Proline stands out at this site on a cupin type-2 domain-containing protein, recurring among leucines and a methionine on a surface made largely of loops.

Target sequence: MTSLSGNITSPVLRDPDTQEAVRFLGGLVRMRARAADTAGAYALLEHTGERGYMSPLHLHESDEETFLILDGTLRVEVGNEVRSVGAGGLALLPRGLAHGFVVTSPTARFLTLHTPGGGFDAFVADVGVPFDGTVPPEAGPGPDPEELTRLAAAHGIQIVGPPLLP

Starting minibinder, 82 residues: PPKGEVTEERANRYRKTAQEIYDVVKKAQGEVNESEFYIMMFLFTSFNMSIKSSVKSVKGITPEDAKELAKKLKKLADIKNE

Structure prediction before any mutation:
Amino acid sequence: MTSLSGNITSPVLRDPDTQEAVRFLGGLVRMRARAADTAGAYALLEHTGERGYMSPLHLHESDEETFLILDGTLRVEVGNEVRSVGAGGLALLPRGLAHGFVVTSPTARFLTLHTPGGGFDAFVADVGVPFDGTVPPEAGPGPDPEELTRLAAAHGIQIVGPPLLP
Amino acid sequence: PPKGEVTEERANRYRKTAQEIYDVVKKAQGEVNESEFYIMMFLFTSFNMSIKSSVKSVKGITPEDAKELAKKLKKLADIKNE
Repeated sequence: MTSLSGNITSPVLRDPDTQEAVRFLGGLVRMRARAADTAGAYALLEHTGERGYMSPLHLHESDEETFLILDGTLRVEVGNEVRSVGAGGLALLPRGLAHGFVVTSPTARFLTLHTPGGGFDAFVADVGVPFDGTVPPEAGPGPDPEELTRLAAAHGIQIVGPPLLP
Repeated sequence: PPKGEVTEERANRYRKTAQEIYDVVKKAQGEVNESEFYIMMFLFTSFNMSIKSSVKSVKGITPEDAKELAKKLKKLADIKNE
């Protein structure tokens, strides 16, 4: 039985070492809470990335995205604003407003909270490669741009601008 | 400029080179899906998609325009790595 709205009915206790993780477009994403865990109320993802881990400018049609930086520094672009955000810093990115980020420190670790869940966490699961504790392979041509664009759109993500440089 | 920060001048050079790349892609394909183009740029800039793979993703490109595109992608990679 899946609870997709209303109350969260079961506790979730997870350690970083045993949680679902995927290699996602140049970073590592740990699924700290999926939509199924929260009755669809939110998803909580933990990103680990090296300098240059980033997104293009994009918007989410149906969810808000909140960054909370645990370690390192990101540059966040949203609307007309650009800010460097360090550990302890927070960025709330409203749905419908174009935004992007890039890691500017040697490494960074940060949370993204997605409200509601079921959009971005599903997108990450569809695109990501399960992480098994090995270094990701160097080989391959990468995802097809047309296919990745369709997958993003299927999850309510519109790509509207260029990548951000570190 | 401090290490790890993008200067306005560097960002402008990136955007200009990206526009030149866009123009070659548009010449080759006739039309450009903007989101697909930005994804191609993202994969090249962040995911280390090779110049060869990036050129191959452009449908209908002539060998002559493929060489021009590769040159501009090399220029973009140089800007990225400053």

The binder lays helix 2 across the site, while helix 1 meets the target's C-terminal tail. All structures and binding outcomes here are computed, not measured.

## Step 1: F42L

Binder F42, in helix 2, rests against target L25, M54, S55 and P56. Of the starting design and the F42L variant, the starting design is predicted to be by far the better binder. The variant has no reliable pose, so contacts cannot explain the loss, but leucine may be too small to replace the ring.

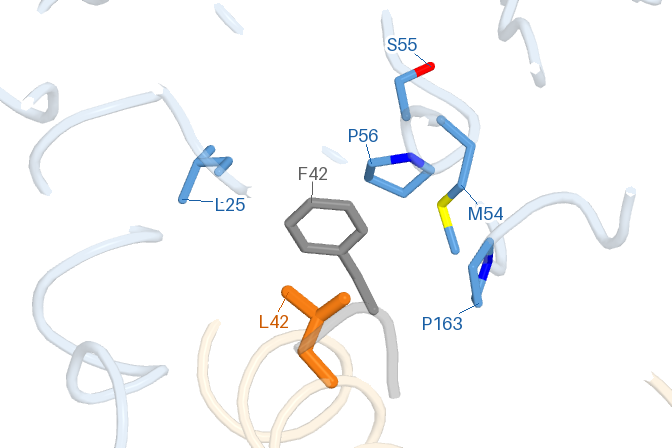
F42L laid onto the earlier pose, with the old side chain gray, the new one orange, and target L25, M54, S55, P56 and P163 blue. Here and below, any dashes link polar atoms that lie close in one sampled model; the text follows the consensus of the predictions, so the two can differ.

## Step 2: R10D

Binder R10, in helix 1, hydrogen-bonds to the backbone of target P166. Modeling suggests that with R10D the binder loses much of its affinity. No dependable pose emerges; aspartate cannot donate that bond, and its negative charge may suit the target's chain end poorly.

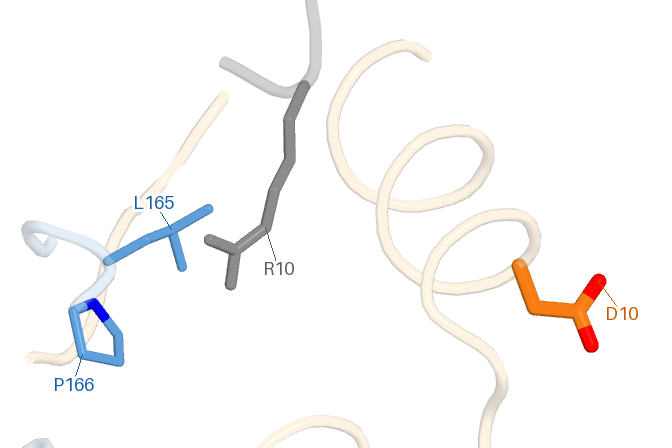
R10D laid onto the earlier pose, beside target L165 and P166.

## Step 3: Y14M

Y14, in the binder's first helix, leans on target L165. Y14M is a predicted setback for binding. Methionine still reaches L165, but binder F42 loses target S55 and binder K59 loses its salt bridge to target E146. The rigid ring may help seat the binder.

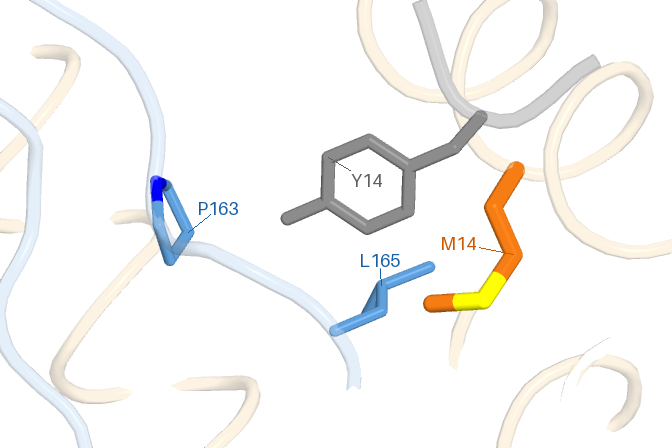
Y14M with target P163 and L165.

## Step 4: A18I

Binder A18, further along helix 1, makes no lasting target contact. A18I is expected to leave the binder holding the target more tightly, and it is carried forward. Isoleucine reaches target P162, and this added nonpolar packing apparently outweighs contacts lost at binder G4, M40 and S46.

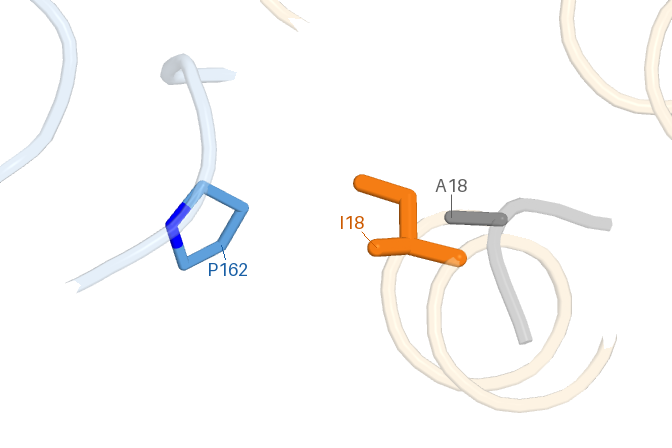
A18I with target P162.

## Step 5: S46V+F47T

Binder S46, ending helix 2, grazes target M54, while the adjoining loop residue F47 lies on target L25, G26 and G142. S46V+F47T makes for a worse predicted binder than the best design so far. The pose changes, with valine on target P145 and threonine lacking a steady partner. Neither mutation can be blamed separately.

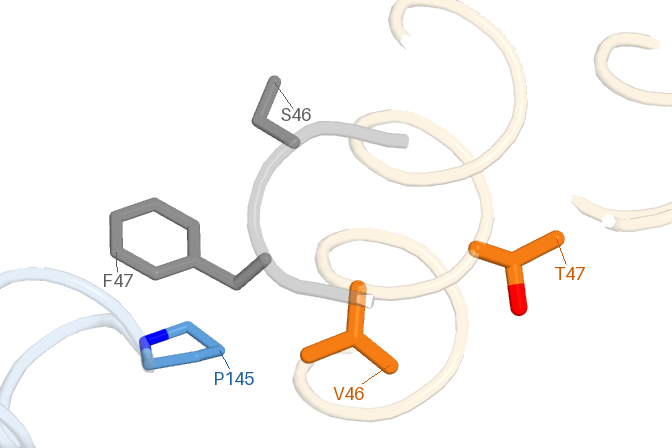
S46V+F47T near target P145, with the old binder laid onto the new pose.

## Step 6: N33D+F47G

In the binder's loops, N33 brushes target T149 and F47 covers target L25, G26 and G142. Between the best design so far and N33D+F47G, the prediction strongly favors the former. The variant cannot be placed with confidence. A new negative charge near target E146 could contribute, but the two mutations are not separated.

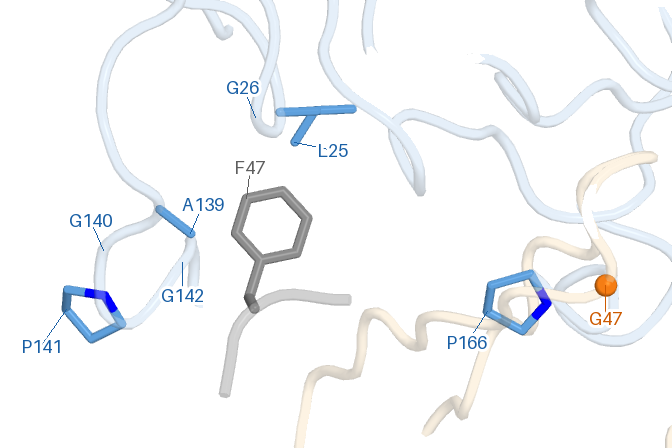
F47G laid onto the earlier pose, near target L25, G26 and A139 to G142.

## Step 7: G4Y+Y38H

Binder loop residue G4 now has no steady partner, whereas Y38 in helix 2 lies along target V160, G161 and P162. Modeled affinity falls sharply with G4Y+Y38H. The pose is uncertain. Histidine may cover this stretch less well than tyrosine, though added bulk at position 4 could also matter.

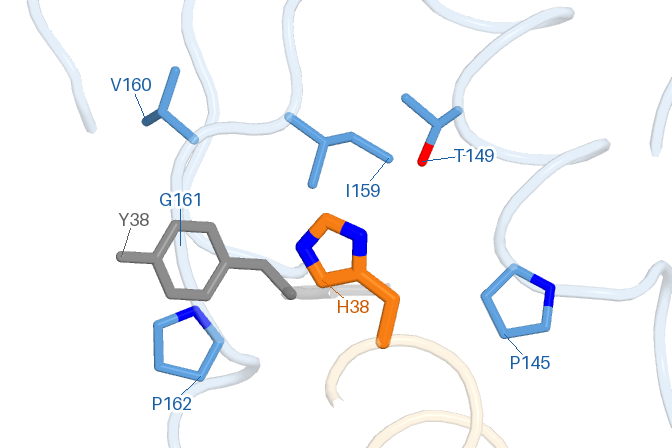
Y38H with target P145, T149 and I159 to P162.

## Step 8: R10L+F42I

In the best design so far, R10 rests on target L165, and F42 on target L25, M54, P56 and P163. Introduced together, R10L+F42I is a large predicted setback. Leucine only skims L165, and isoleucine keeps the ring's partners except L25. Shorter reach at either position may be responsible.

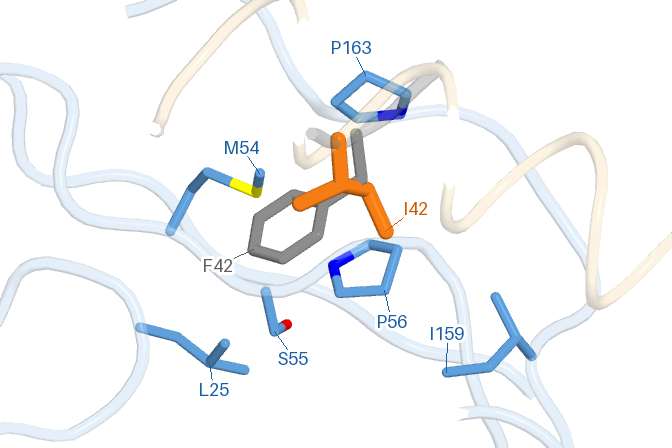
F42I among target L25, M54, P56 and P163.

## Step 9: N33M

Binder N33, just before helix 2, lightly touches target T149. N33M is expected to leave binding about as tight as before, and it is not kept. Methionine settles against T149 and binder Y14 gains target L164, but binder S35 loses its hydrogen bond to target I159 and binder F42 loses target P163. These changes may cancel.

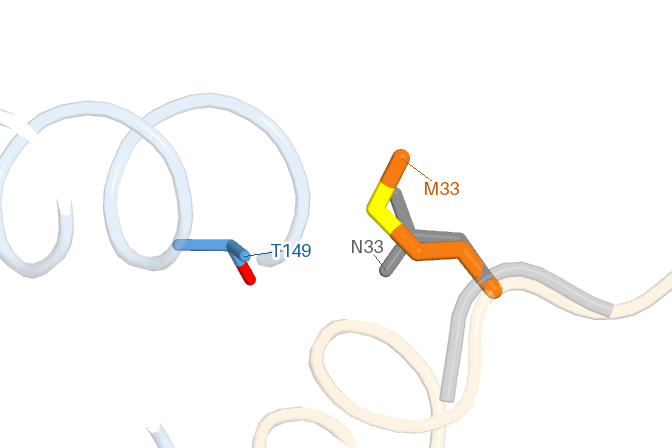
N33M with target T149.

## Step 10: Y14M

Binder Y14, still on target L165, is now mutated with I18 present. Y14M again makes for a worse binder in the model. Methionine touches target P163 and L165, while other binder contacts shuffle: R10 regains its bond to target P166, but V6 and F42 each lose a partner. The repeated result suggests that tyrosine supplies something a flexible nonpolar chain lacks.

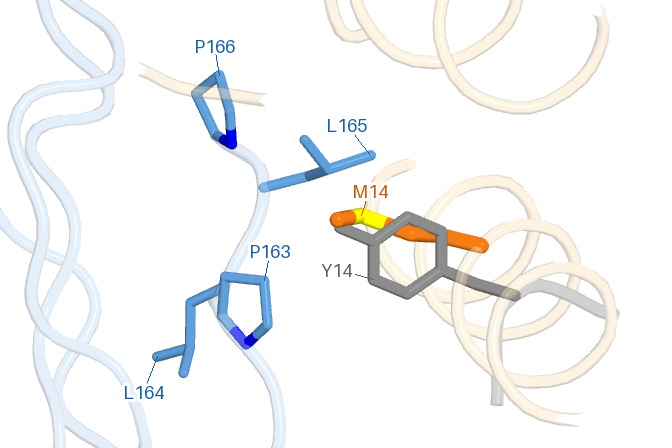
Y14M with target P163 to P166.

## Step 11: N33H+F42I

Binder N33 sits at the edge of target T149, and F42 against target L25, M54, P56 and P163. Compared with N33H+F42I, the best design so far is predicted to bind much better. No trustworthy pose results. Loss of the ring is the likelier cause given step 1, although histidine's share is unknown.

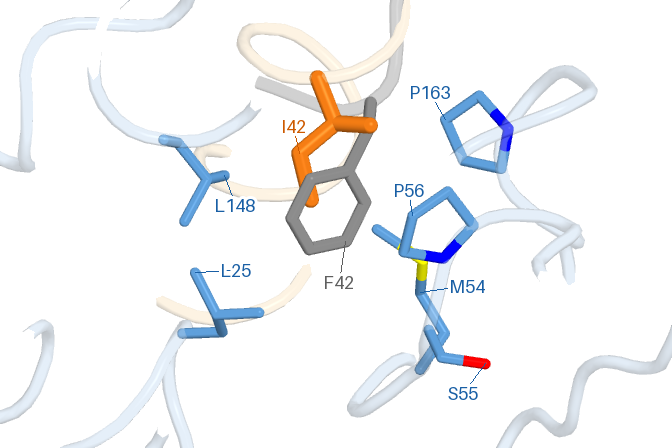
F42I with target L25, M54, P56, L148 and P163.

## Step 12: S35W

Binder S35, early in helix 2, hydrogen-bonds to the backbone of target I159. Modeling suggests a large loss of affinity upon S35W. The variant finds no convincing pose. Tryptophan removes the hydroxyl and is probably too bulky so near the target's backbone.

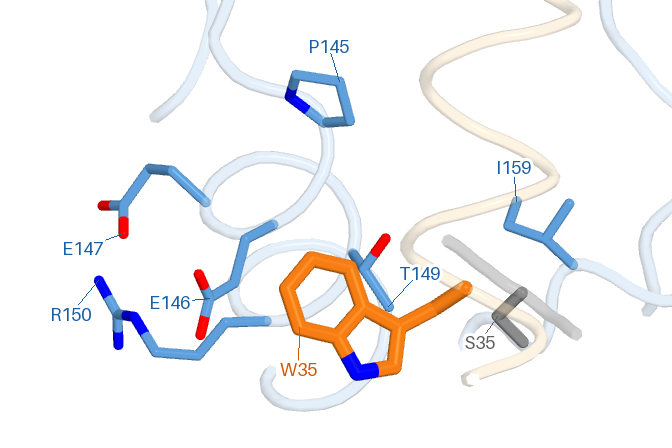
S35W laid onto the earlier pose, near target E146, T149 and I159.

## Step 13: N33Q+K59L

Binder loop residues N33 and K59 make only glancing contact with target T149 and E146, respectively. N33Q+K59L is a roughly neutral change for predicted binding and is not carried forward. Neither new side chain engages the target steadily, binder S35 loses its bond to target I159, and binder E36 leaves target T149. Both mutated positions seem peripheral.

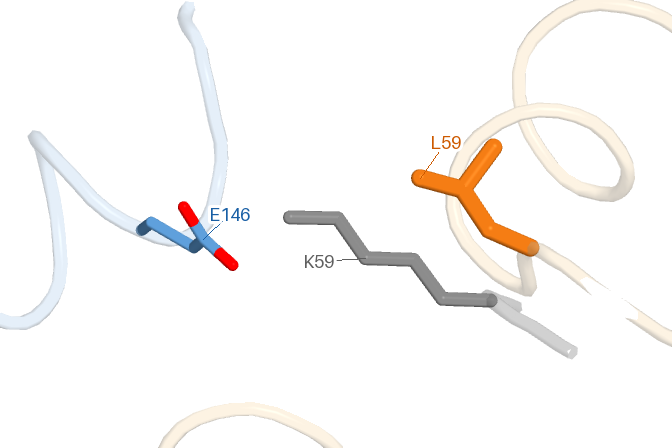
K59L with target E146.

## Step 14: R10K

Binder R10 lies against target L165. R10K is expected to leave the binder attached about as tightly, so arginine stays. Lysine makes the same contact, suggesting that either long, positively charged side chain serves here.

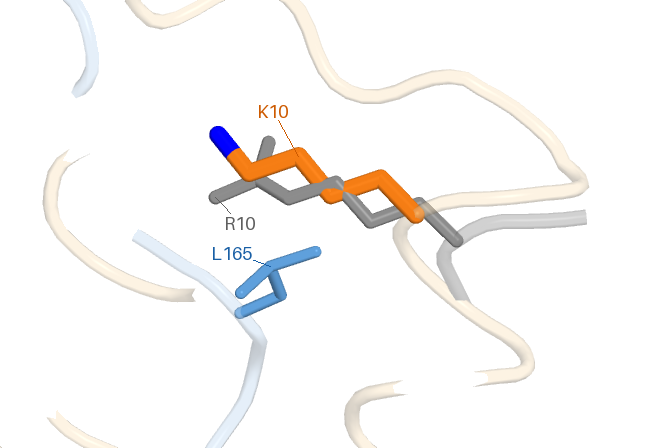
R10K with target L165.

## Step 15: R10Y+I39Y

Binder R10 contacts target L165, while I39 in helix 2 meets target P145, L148, T149 and I159. R10Y+I39Y makes for a weaker predicted binder. Y10 just grazes target P166; Y39 keeps isoleucine's partners and adds target A152. Crowding at 39 or the lost charge at 10 could account for the decline.

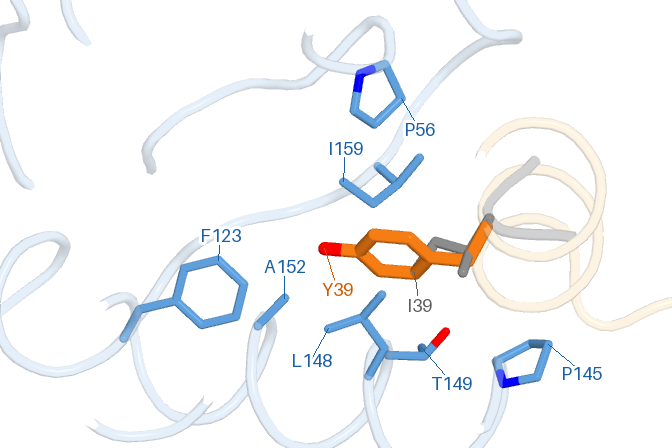
I39Y among target P145, L148, T149, A152 and I159.

## Step 16: I39A

Binder I39, facing target P145, L148, T149 and I159, now changes alone. Of the best design so far and I39A, the variant is predicted to be much the better binder, and it is carried forward. Alanine touches only P145. However, binder S35 gains a backbone hydrogen bond to target T149, binder M40 reaches target P145 and binder F42 reaches target L148, while binder L43 leaves target P143. The smaller side chain probably lets helix 2 sit closer.

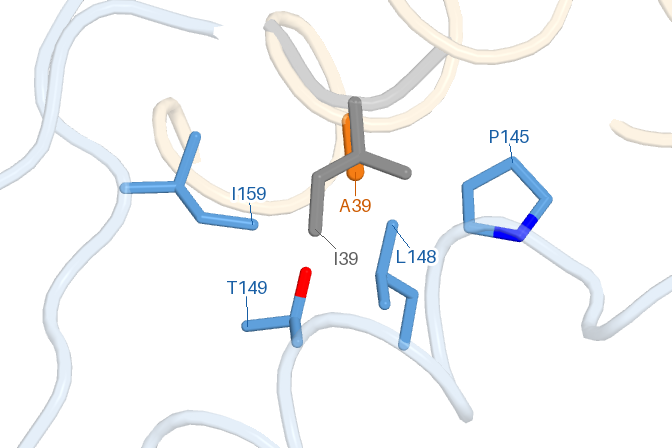
I39A with target P145, L148, T149 and I159.

## Step 17: F47G+K80V

Binder F47 lies on target L25, G26 and G142, and K80 in helix 4 touches target P166. Modeling suggests that the binder gains affinity with F47G+K80V, and both are kept. Glycine has no steady contact, while valine stays on P166. Binder Y14 gains a hydrogen bond to the backbone of target P163, and binder T45 meets target M54 and P166. A freer loop or a nonpolar partner for P166 may help, but neither mutation is isolated. F47G also appears in step 6, so its outcome seems to depend on the accompanying mutations.

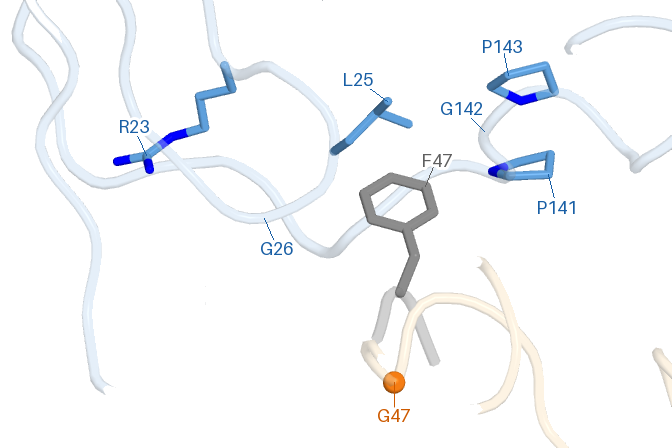
F47G near target R23, L25, G26 and P141 to P143.

## The resulting design

The best design overall carries A18I+I39A+F47G+K80V. It has a confidently modeled interface and is predicted to bind far better than the start.

Final sequence: PPKGEVTEERANRYRKTIQEIYDVVKKAQGEVNESEFYAMMFLFTSGNMSIKSSVKSVKGITPEDAKELAKKLKKLADIVNE

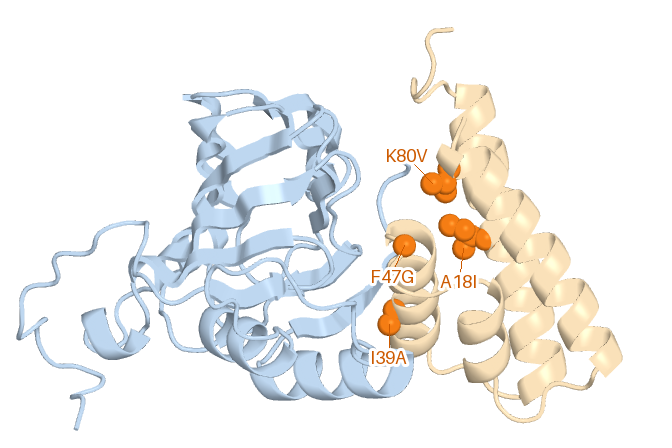
The final complex, with the target pale blue, the binder pale orange and side chains that differ from the start as orange spheres.

The predictions favor a binder whose helix 2 combines aromatic rings with small neighbors. F42 covers the target patch around L25, M54 and P56, and Y38 follows target V160 to P162, though the evidence for Y38 comes from a paired mutation. Serine at binder position 35 bonds to the target's backbone, and alanine at 39 appears to leave room for the target's helix.

Along the target's tail, they favor arginine or lysine at binder position 10, tyrosine at 14 and a nonpolar side chain with isoleucine's reach at 18. Glycine at 47 and valine at 80 are supported only as a pair, while positions 33 and 59 tolerate some uncharged replacements. The predictions argue against an aliphatic residue at 42, methionine at 14, aspartate at 10, and bulk at 35 or 39.